Q: Let's work through a nanobody aimed at the thiamine pyrophosphate enzyme TPP-binding domain-containing protein from the Patescibacteria group. Here are the two sequences.
Target: MTIDNIRSQIAPTWCPGCYDFIMYLGIENALKALDIPKEKVVIVYDIGCIGNMADFFKTYAVHSLHGRSIPTAIGIKLANPELTVIVVGGDGGIYGEGTGHFIAWARSSVDISVFVSNNNLYSLTTGQTSPTTPKGSKTKSTPLGTPNEPIDPVPLAKAVNPEIDAVSVDGHNPIEVIAAFKKAILHPGFSLVDCRQICVTFGKQLDS
Starting nanobody: EVQLVESGGGLVQAGGSLRLSCVASGIDISNDLLAWYRQPPGNERDWVATIVFGNTFYADSVKGRFTVSRDNAKNTLYLQMNSLEPEDTATYYCWDYKADIWGQGTLVTVSS
Where does the binder sit?

A: Its modelled site joins two helical stretches of the target, one with Y19, F21, L25 and N29, the other with P174 and I175, to the loop residues G17, H172 and N173. All three CDRs of the binder take part, along with framework residues Y37, W47 and W102. Numbering simply runs along each chain. Both the structures and the verdicts here are computed; no affinity has been measured, so whether any design really binds is unknown.

Q: Start in CDR3, with the substitution W95R. What happens?

A: The binder's W95 lies against the target's P174 and I175, a largely nonpolar patch. The candidate is predicted to weaken binding by a wide margin, so W95 stays. The model finds no dependable placement for R95, leaving no new contacts to read. A likely reason is that a charged, flexible chain replaces a broad aromatic one on a greasy surface.

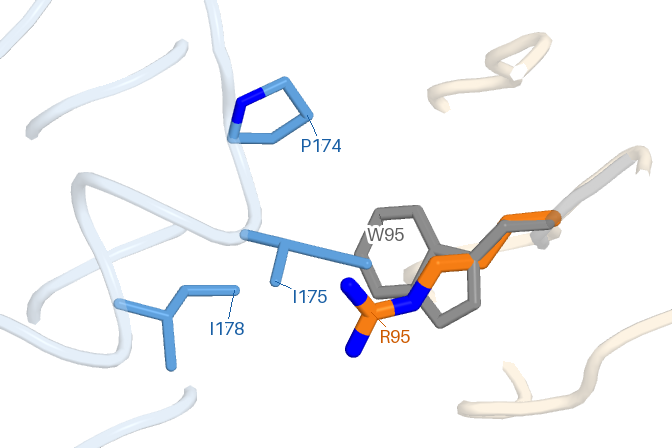
W95R laid onto the earlier design's pose, with the old side chain gray, the new one orange and target residues P174, I175 and I178 blue. These views use one predicted model apiece and draw its polar contacts as dashes; the description keeps to bonds found in a majority of the models.

Q: What about a nonpolar replacement at the same place, W95L?

A: The starting contacts are the same: the binder's W95 against P174 and I175 of the target. Predicted affinity decreases sharply here too, and the starting design remains the best design so far. Again the model offers no trustworthy pose. Leucine is nonpolar but much smaller than tryptophan and not aromatic, so greasiness alone is probably not enough.

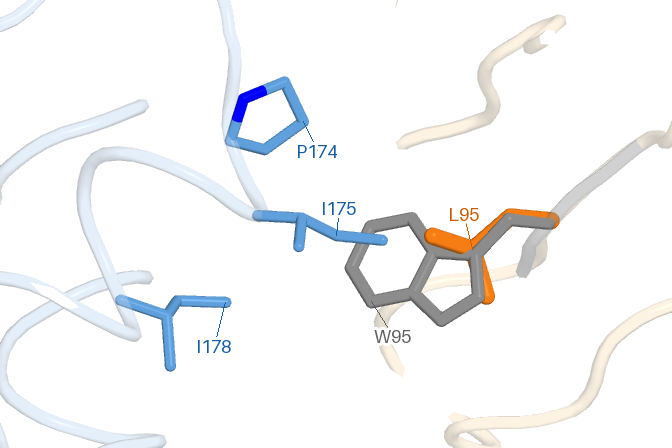
W95L laid onto the earlier design's pose, near target residues P174, I175 and I178.

Q: Move to CDR2 and try N55A. What does N55 do first?

A: The binder's N55 rests on the target's G17, in a loop. Replacing it with alanine is predicted to be badly damaging, and the substitution is dropped. No reliable pose emerges, so the lost contacts can't be itemized. Alanine removes the polar amide, which may matter beside this loop.

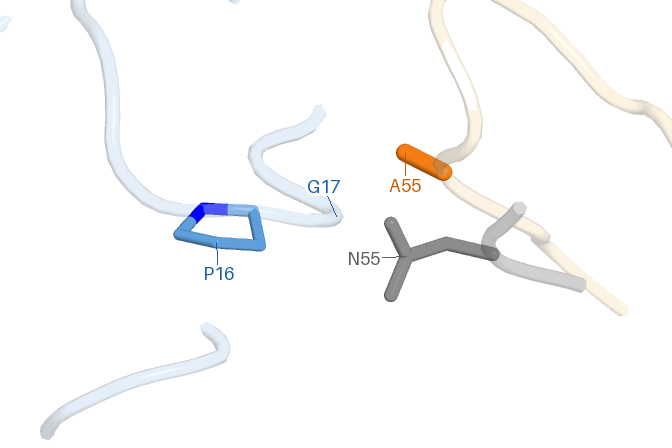
N55A, shown with target residues P16 and G17.

Q: Two positions along is F57. How does F57H fare?

A: In the starting design, the binder's F57 touches the target's G17 and Y19. The histidine candidate is predicted to strengthen binding, and it becomes the best design so far. H57 now hydrogen-bonds to the target's H172 and also contacts I198. Elsewhere, the binder's Y97 gains a hydrogen bond to the backbone of G26 and a contact with I178, while losing its hydrogen bond to E28. Histidine keeps an aromatic ring but adds polarity, which probably suits a neighbor such as H172.

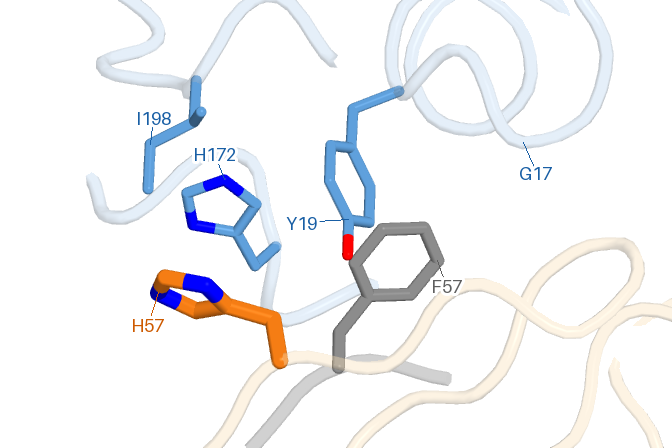
F57H, shown with target residues G17, Y19, H172 and I198.

Q: With H57 in place, take F53W, a larger aromatic. Does it help?

A: In this design the binder's F53 sits on the target's P16 and G17. The substitution is expected to hurt, so F53 is kept. W53 meets F21 instead. The binder's Y97 regains its hydrogen bond to E28 but loses the one to the backbone of G26, and W47 and V52 lose their contacts with D170 and Y19. Tryptophan's extra bulk may be hard to fit without disturbing these neighbors.

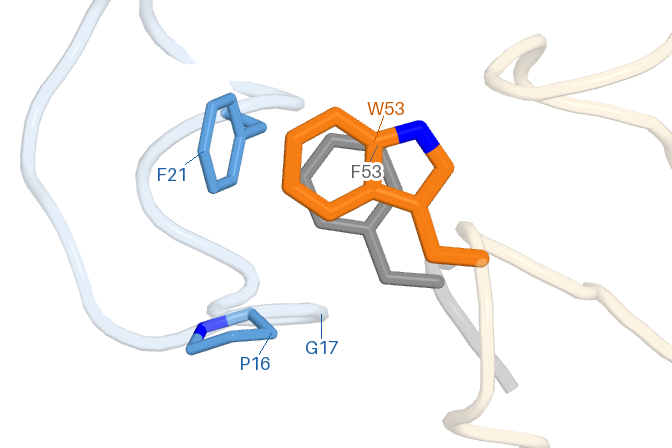
F53W, shown with target residues P16, G17 and F21.

Q: Next is T56V, still in CDR2. What is at stake?

A: The backbone of the binder's T56 hydrogen-bonds to the target's Y19. Predicted affinity increases with valine, and T56V joins F57H in the best design so far. Yet V56 itself holds no steady contact with the target. The changes lie elsewhere: the binder's D32 forms a salt bridge with R7 and touches L25, and Y37 reaches N173, while W47, T50 and V52 each lose a contact. Valine's own contacts don't explain the gain.

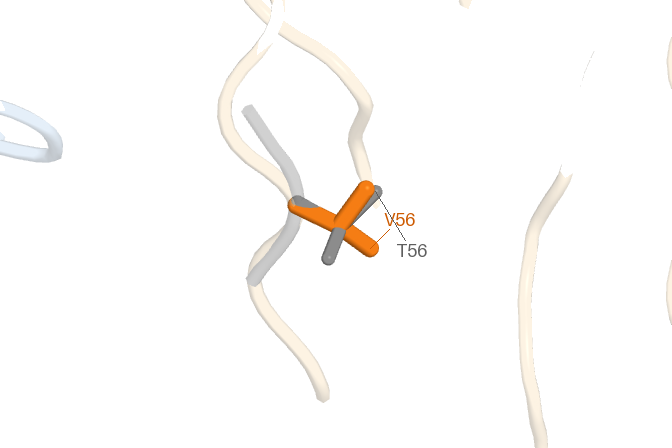
T56V, with the old binder laid onto the new pose; no target residue is close enough to be drawn.

Q: Back to CDR3 for Y97R. What does the tyrosine hold?

A: Quite a lot. The binder's Y97 touches the target's I3, L25, N29 and I178, and hydrogen-bonds to E28 and to the backbone of L25. Arginine is predicted to weaken binding, so Y97 remains. R97 does make a salt bridge with E28 and a hydrogen bond to N29, and it still touches L25. But it also places a positive charge close to the target's R7, and that repulsion may offset the new bonds. The binder's D32 loses its salt bridge with R7 as well.

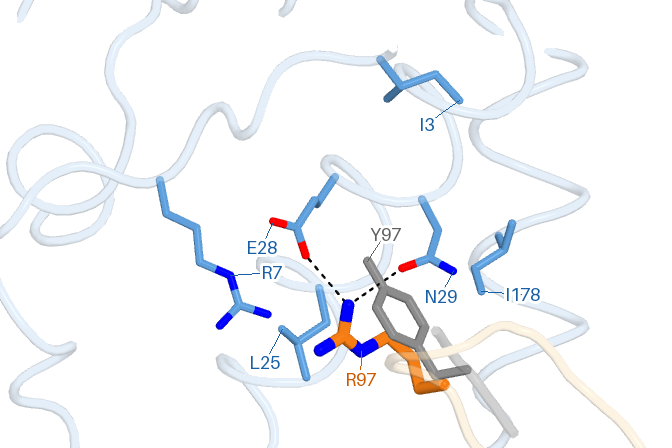
Y97R, shown with target residues I3, R7, L25, E28, N29 and I178.

Q: Then T50R, another arginine, this time in CDR2?

A: The binder's T50 only grazes the target's H172 and P174. The candidate is predicted to be severely damaging, and T50 stays. That may surprise, because R50 gains contacts: it touches Y19, I22, H172 and P174, with hydrogen bonds to Y19 and to the backbone of H172. In exchange, the binder's Y37 loses N173, and H57 loses a hydrogen bond to the backbone of G17. A long, charged chain probably crowds a spot where threonine fits easily; more contacts don't guarantee a better interface.

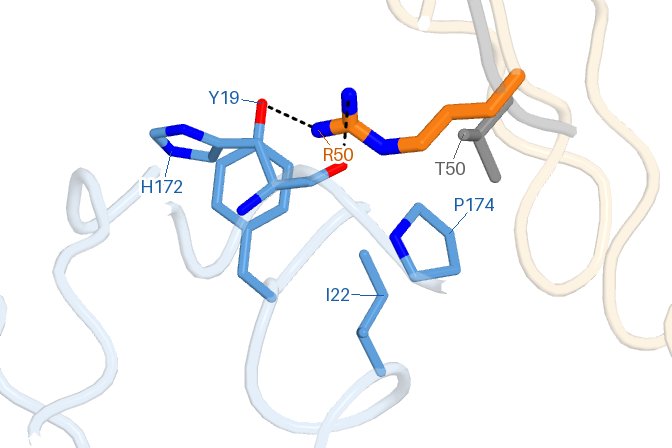
T50R, shown with target residues Y19, I22, H172 and P174.

Q: Return to position 53 with F53K. Can a charged residue sit there?

A: In the current model, the binder's F53 lies against the target's F21, Y24 and L25. Lysine is predicted to be tolerated, with affinity essentially unchanged, but it offers no advantage and isn't carried forward. The binder shifts on the target, and K53 now contacts G17. L33 picks up F21 but gives up P174, T50 gains a hydrogen bond to the backbone of H172, and D32 loses its salt bridge with R7. The rearrangement may balance out the lost aromatic contacts.

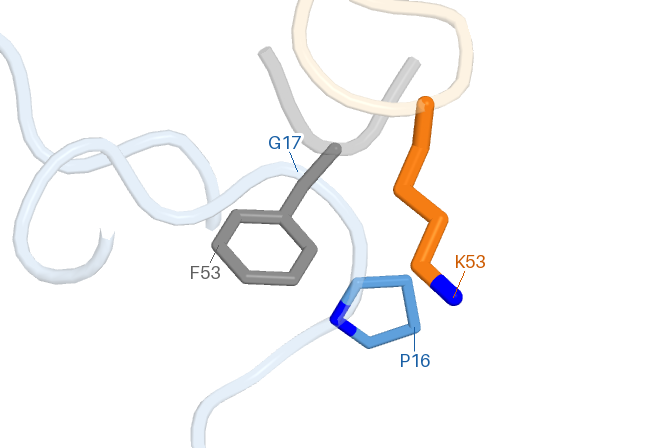
F53K, with the old binder laid onto the new pose and target residues P16 and G17 drawn.

Q: Try W95 again, now with a polar, uncharged chain: W95Q.

A: The binder's W95 currently covers the target's P174, I175 and I178. Glutamine is expected to hurt binding severely, so the tryptophan is retained. The model can't place this candidate with any confidence. Glutamine lacks both the size and the aromatic surface of tryptophan, and its polarity is a poor match for these nonpolar neighbors.

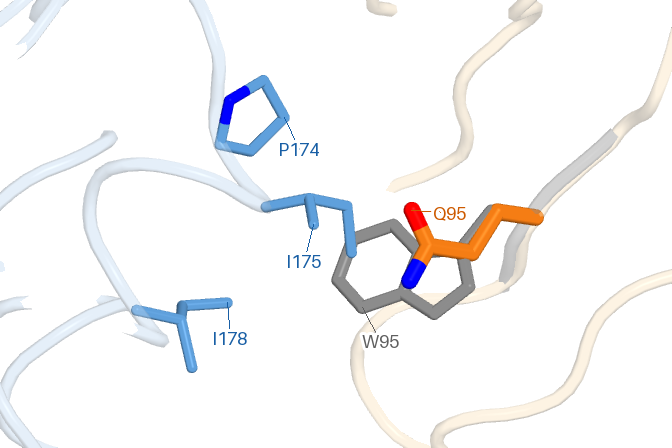
W95Q laid onto the earlier design's pose, near target residues P174, I175 and I178.

Q: Does glutamine do any differently at position 97? Take Y97Q.

A: The binder's Y97 has the same broad set of contacts as before: I3, L25, N29 and I178, plus hydrogen bonds to E28 and the backbone of L25. Here the substitution is predicted to be advantageous, and Y97Q joins F57H and T56V in the best design so far. The pose shifts. Q97 hydrogen-bonds to N29 and to the backbone of I22, and touches L25 and P174. L33 reaches F21 and I22, although D32 loses its salt bridge with R7. Glutamine can form hydrogen bonds without bringing a charge near R7, a plausible advantage over arginine.

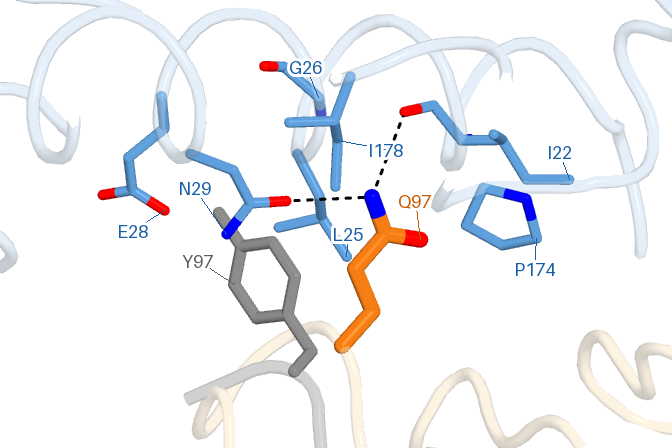
Y97Q, shown with target residues I22, L25, G26, E28, N29, P174 and I178.

Q: Now test position 56 in reverse, with V56T.

A: The binder's V56 just brushes the target's Y19. Restoring threonine is predicted to weaken binding, so valine stays. T56 brushes Y19 in the same light way, and the only other listed change is that T50 loses its contact with P174. The contacts give little explanation, but the preference for valine matches the earlier exchange.

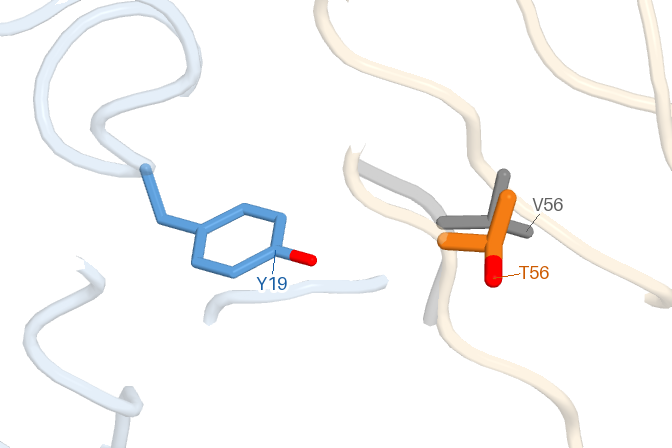
V56T, shown with target residue Y19.

Q: F53H next: a smaller, more polar ring?

A: The binder's F53 now touches the target's P16, G17 and F21. Predicted affinity falls steeply with histidine, and F53 is kept. H53 retains only F21. V52 loses Y19, L33 trades F21 for P174, and Q97 loses its hydrogen bond to the backbone of I22. Polarity alone can't be the fault, since lysine is tolerated here in an earlier design, so the reason stays open.

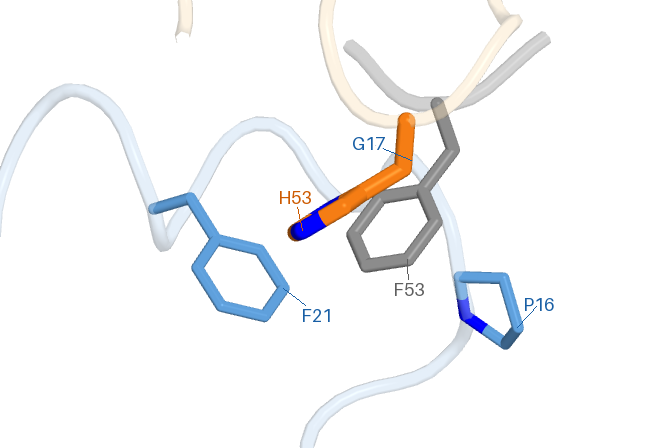
F53H, shown with target residues P16, G17 and F21.

Q: What of N55S, a milder change than alanine?

A: The binder's N55 makes only light contact with the target's P16, G17, Y19 and V200. Serine leaves the predicted affinity about where it was, so the best design so far doesn't change. S55 rests on G17. Like asparagine, serine is small and polar, which may be why it is accepted where alanine isn't, though the two were tried in different designs.

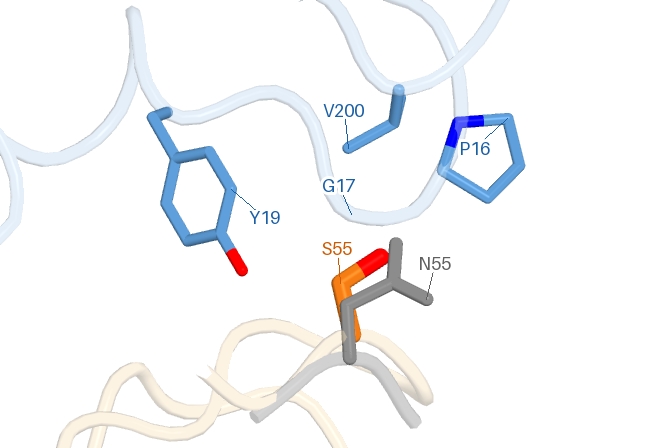
N55S, shown with target residues P16, G17, Y19 and V200.

Q: And W95L once more, in this improved background?

A: The binder's W95 still covers the target's P174, I175 and I178. The prediction is again a large loss of affinity, and W95 stays. This time the model does place L95, but it reaches only I175. L33 loses I22, Y37 loses its hydrogen bond to the backbone of I175, and T50 loses the one to the backbone of H172; H57 gains a hydrogen bond to Y19. Leucine is probably too small to cover the patch.

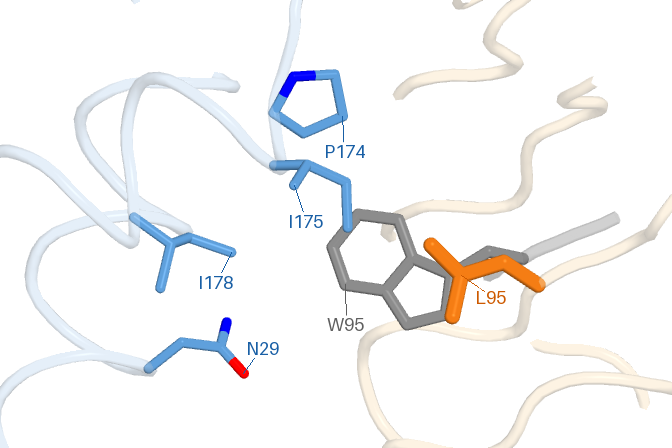
W95L, shown with target residues N29, P174, I175 and I178.

Q: So which design finishes best?

A: The one carrying F57H/T56V/Y97Q, which is predicted to bind far more strongly than the starting nanobody.
Final nanobody: EVQLVESGGGLVQAGGSLRLSCVASGIDISNDLLAWYRQPPGNERDWVATIVFGNVHYADSVKGRFTVSRDNAKNTLYLQMNSLEPEDTATYYCWDQKADIWGQGTLVTVSS

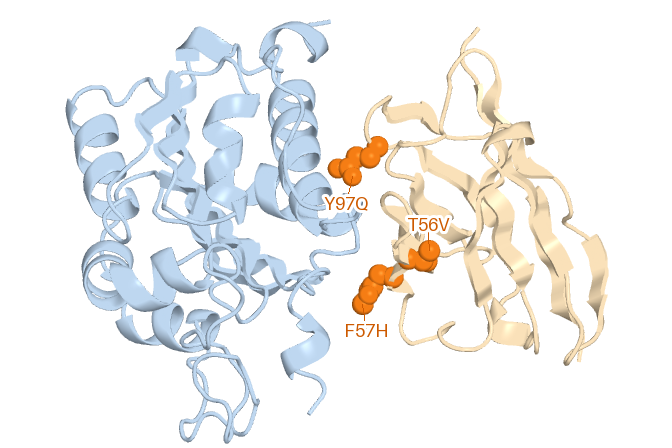
The whole final complex, with the target pale blue, the binder pale orange and the side chains that differ from the start as orange spheres.

Q: What, then, does this target want from a binder?

A: The predictions favor a large aromatic at binder position 95, over the target's P174, I175 and I178: arginine, glutamine and leucine all fail there. At 97 they favor a neutral chain that can hydrogen-bond near L25 and N29. Glutamine is preferred to tyrosine, and arginine, close to the target's R7, is best avoided.

In CDR2, histidine at 57 suits the neighborhood of H172 better than phenylalanine. Position 55 seems to want something small and polar, asparagine or serine rather than alanine. At 50, keep the small threonine and avoid arginine. Valine beats threonine at 56 in both directions, for reasons the contacts don't show. Position 53 is the least clear: phenylalanine is a safe choice and lysine is tolerated, but tryptophan and histidine are disfavored, so no simple rule of size or polarity holds.

Around these, L33, Y37, W47 and W102 also contact the target in the final model, but none was varied, so their importance is untested even by prediction.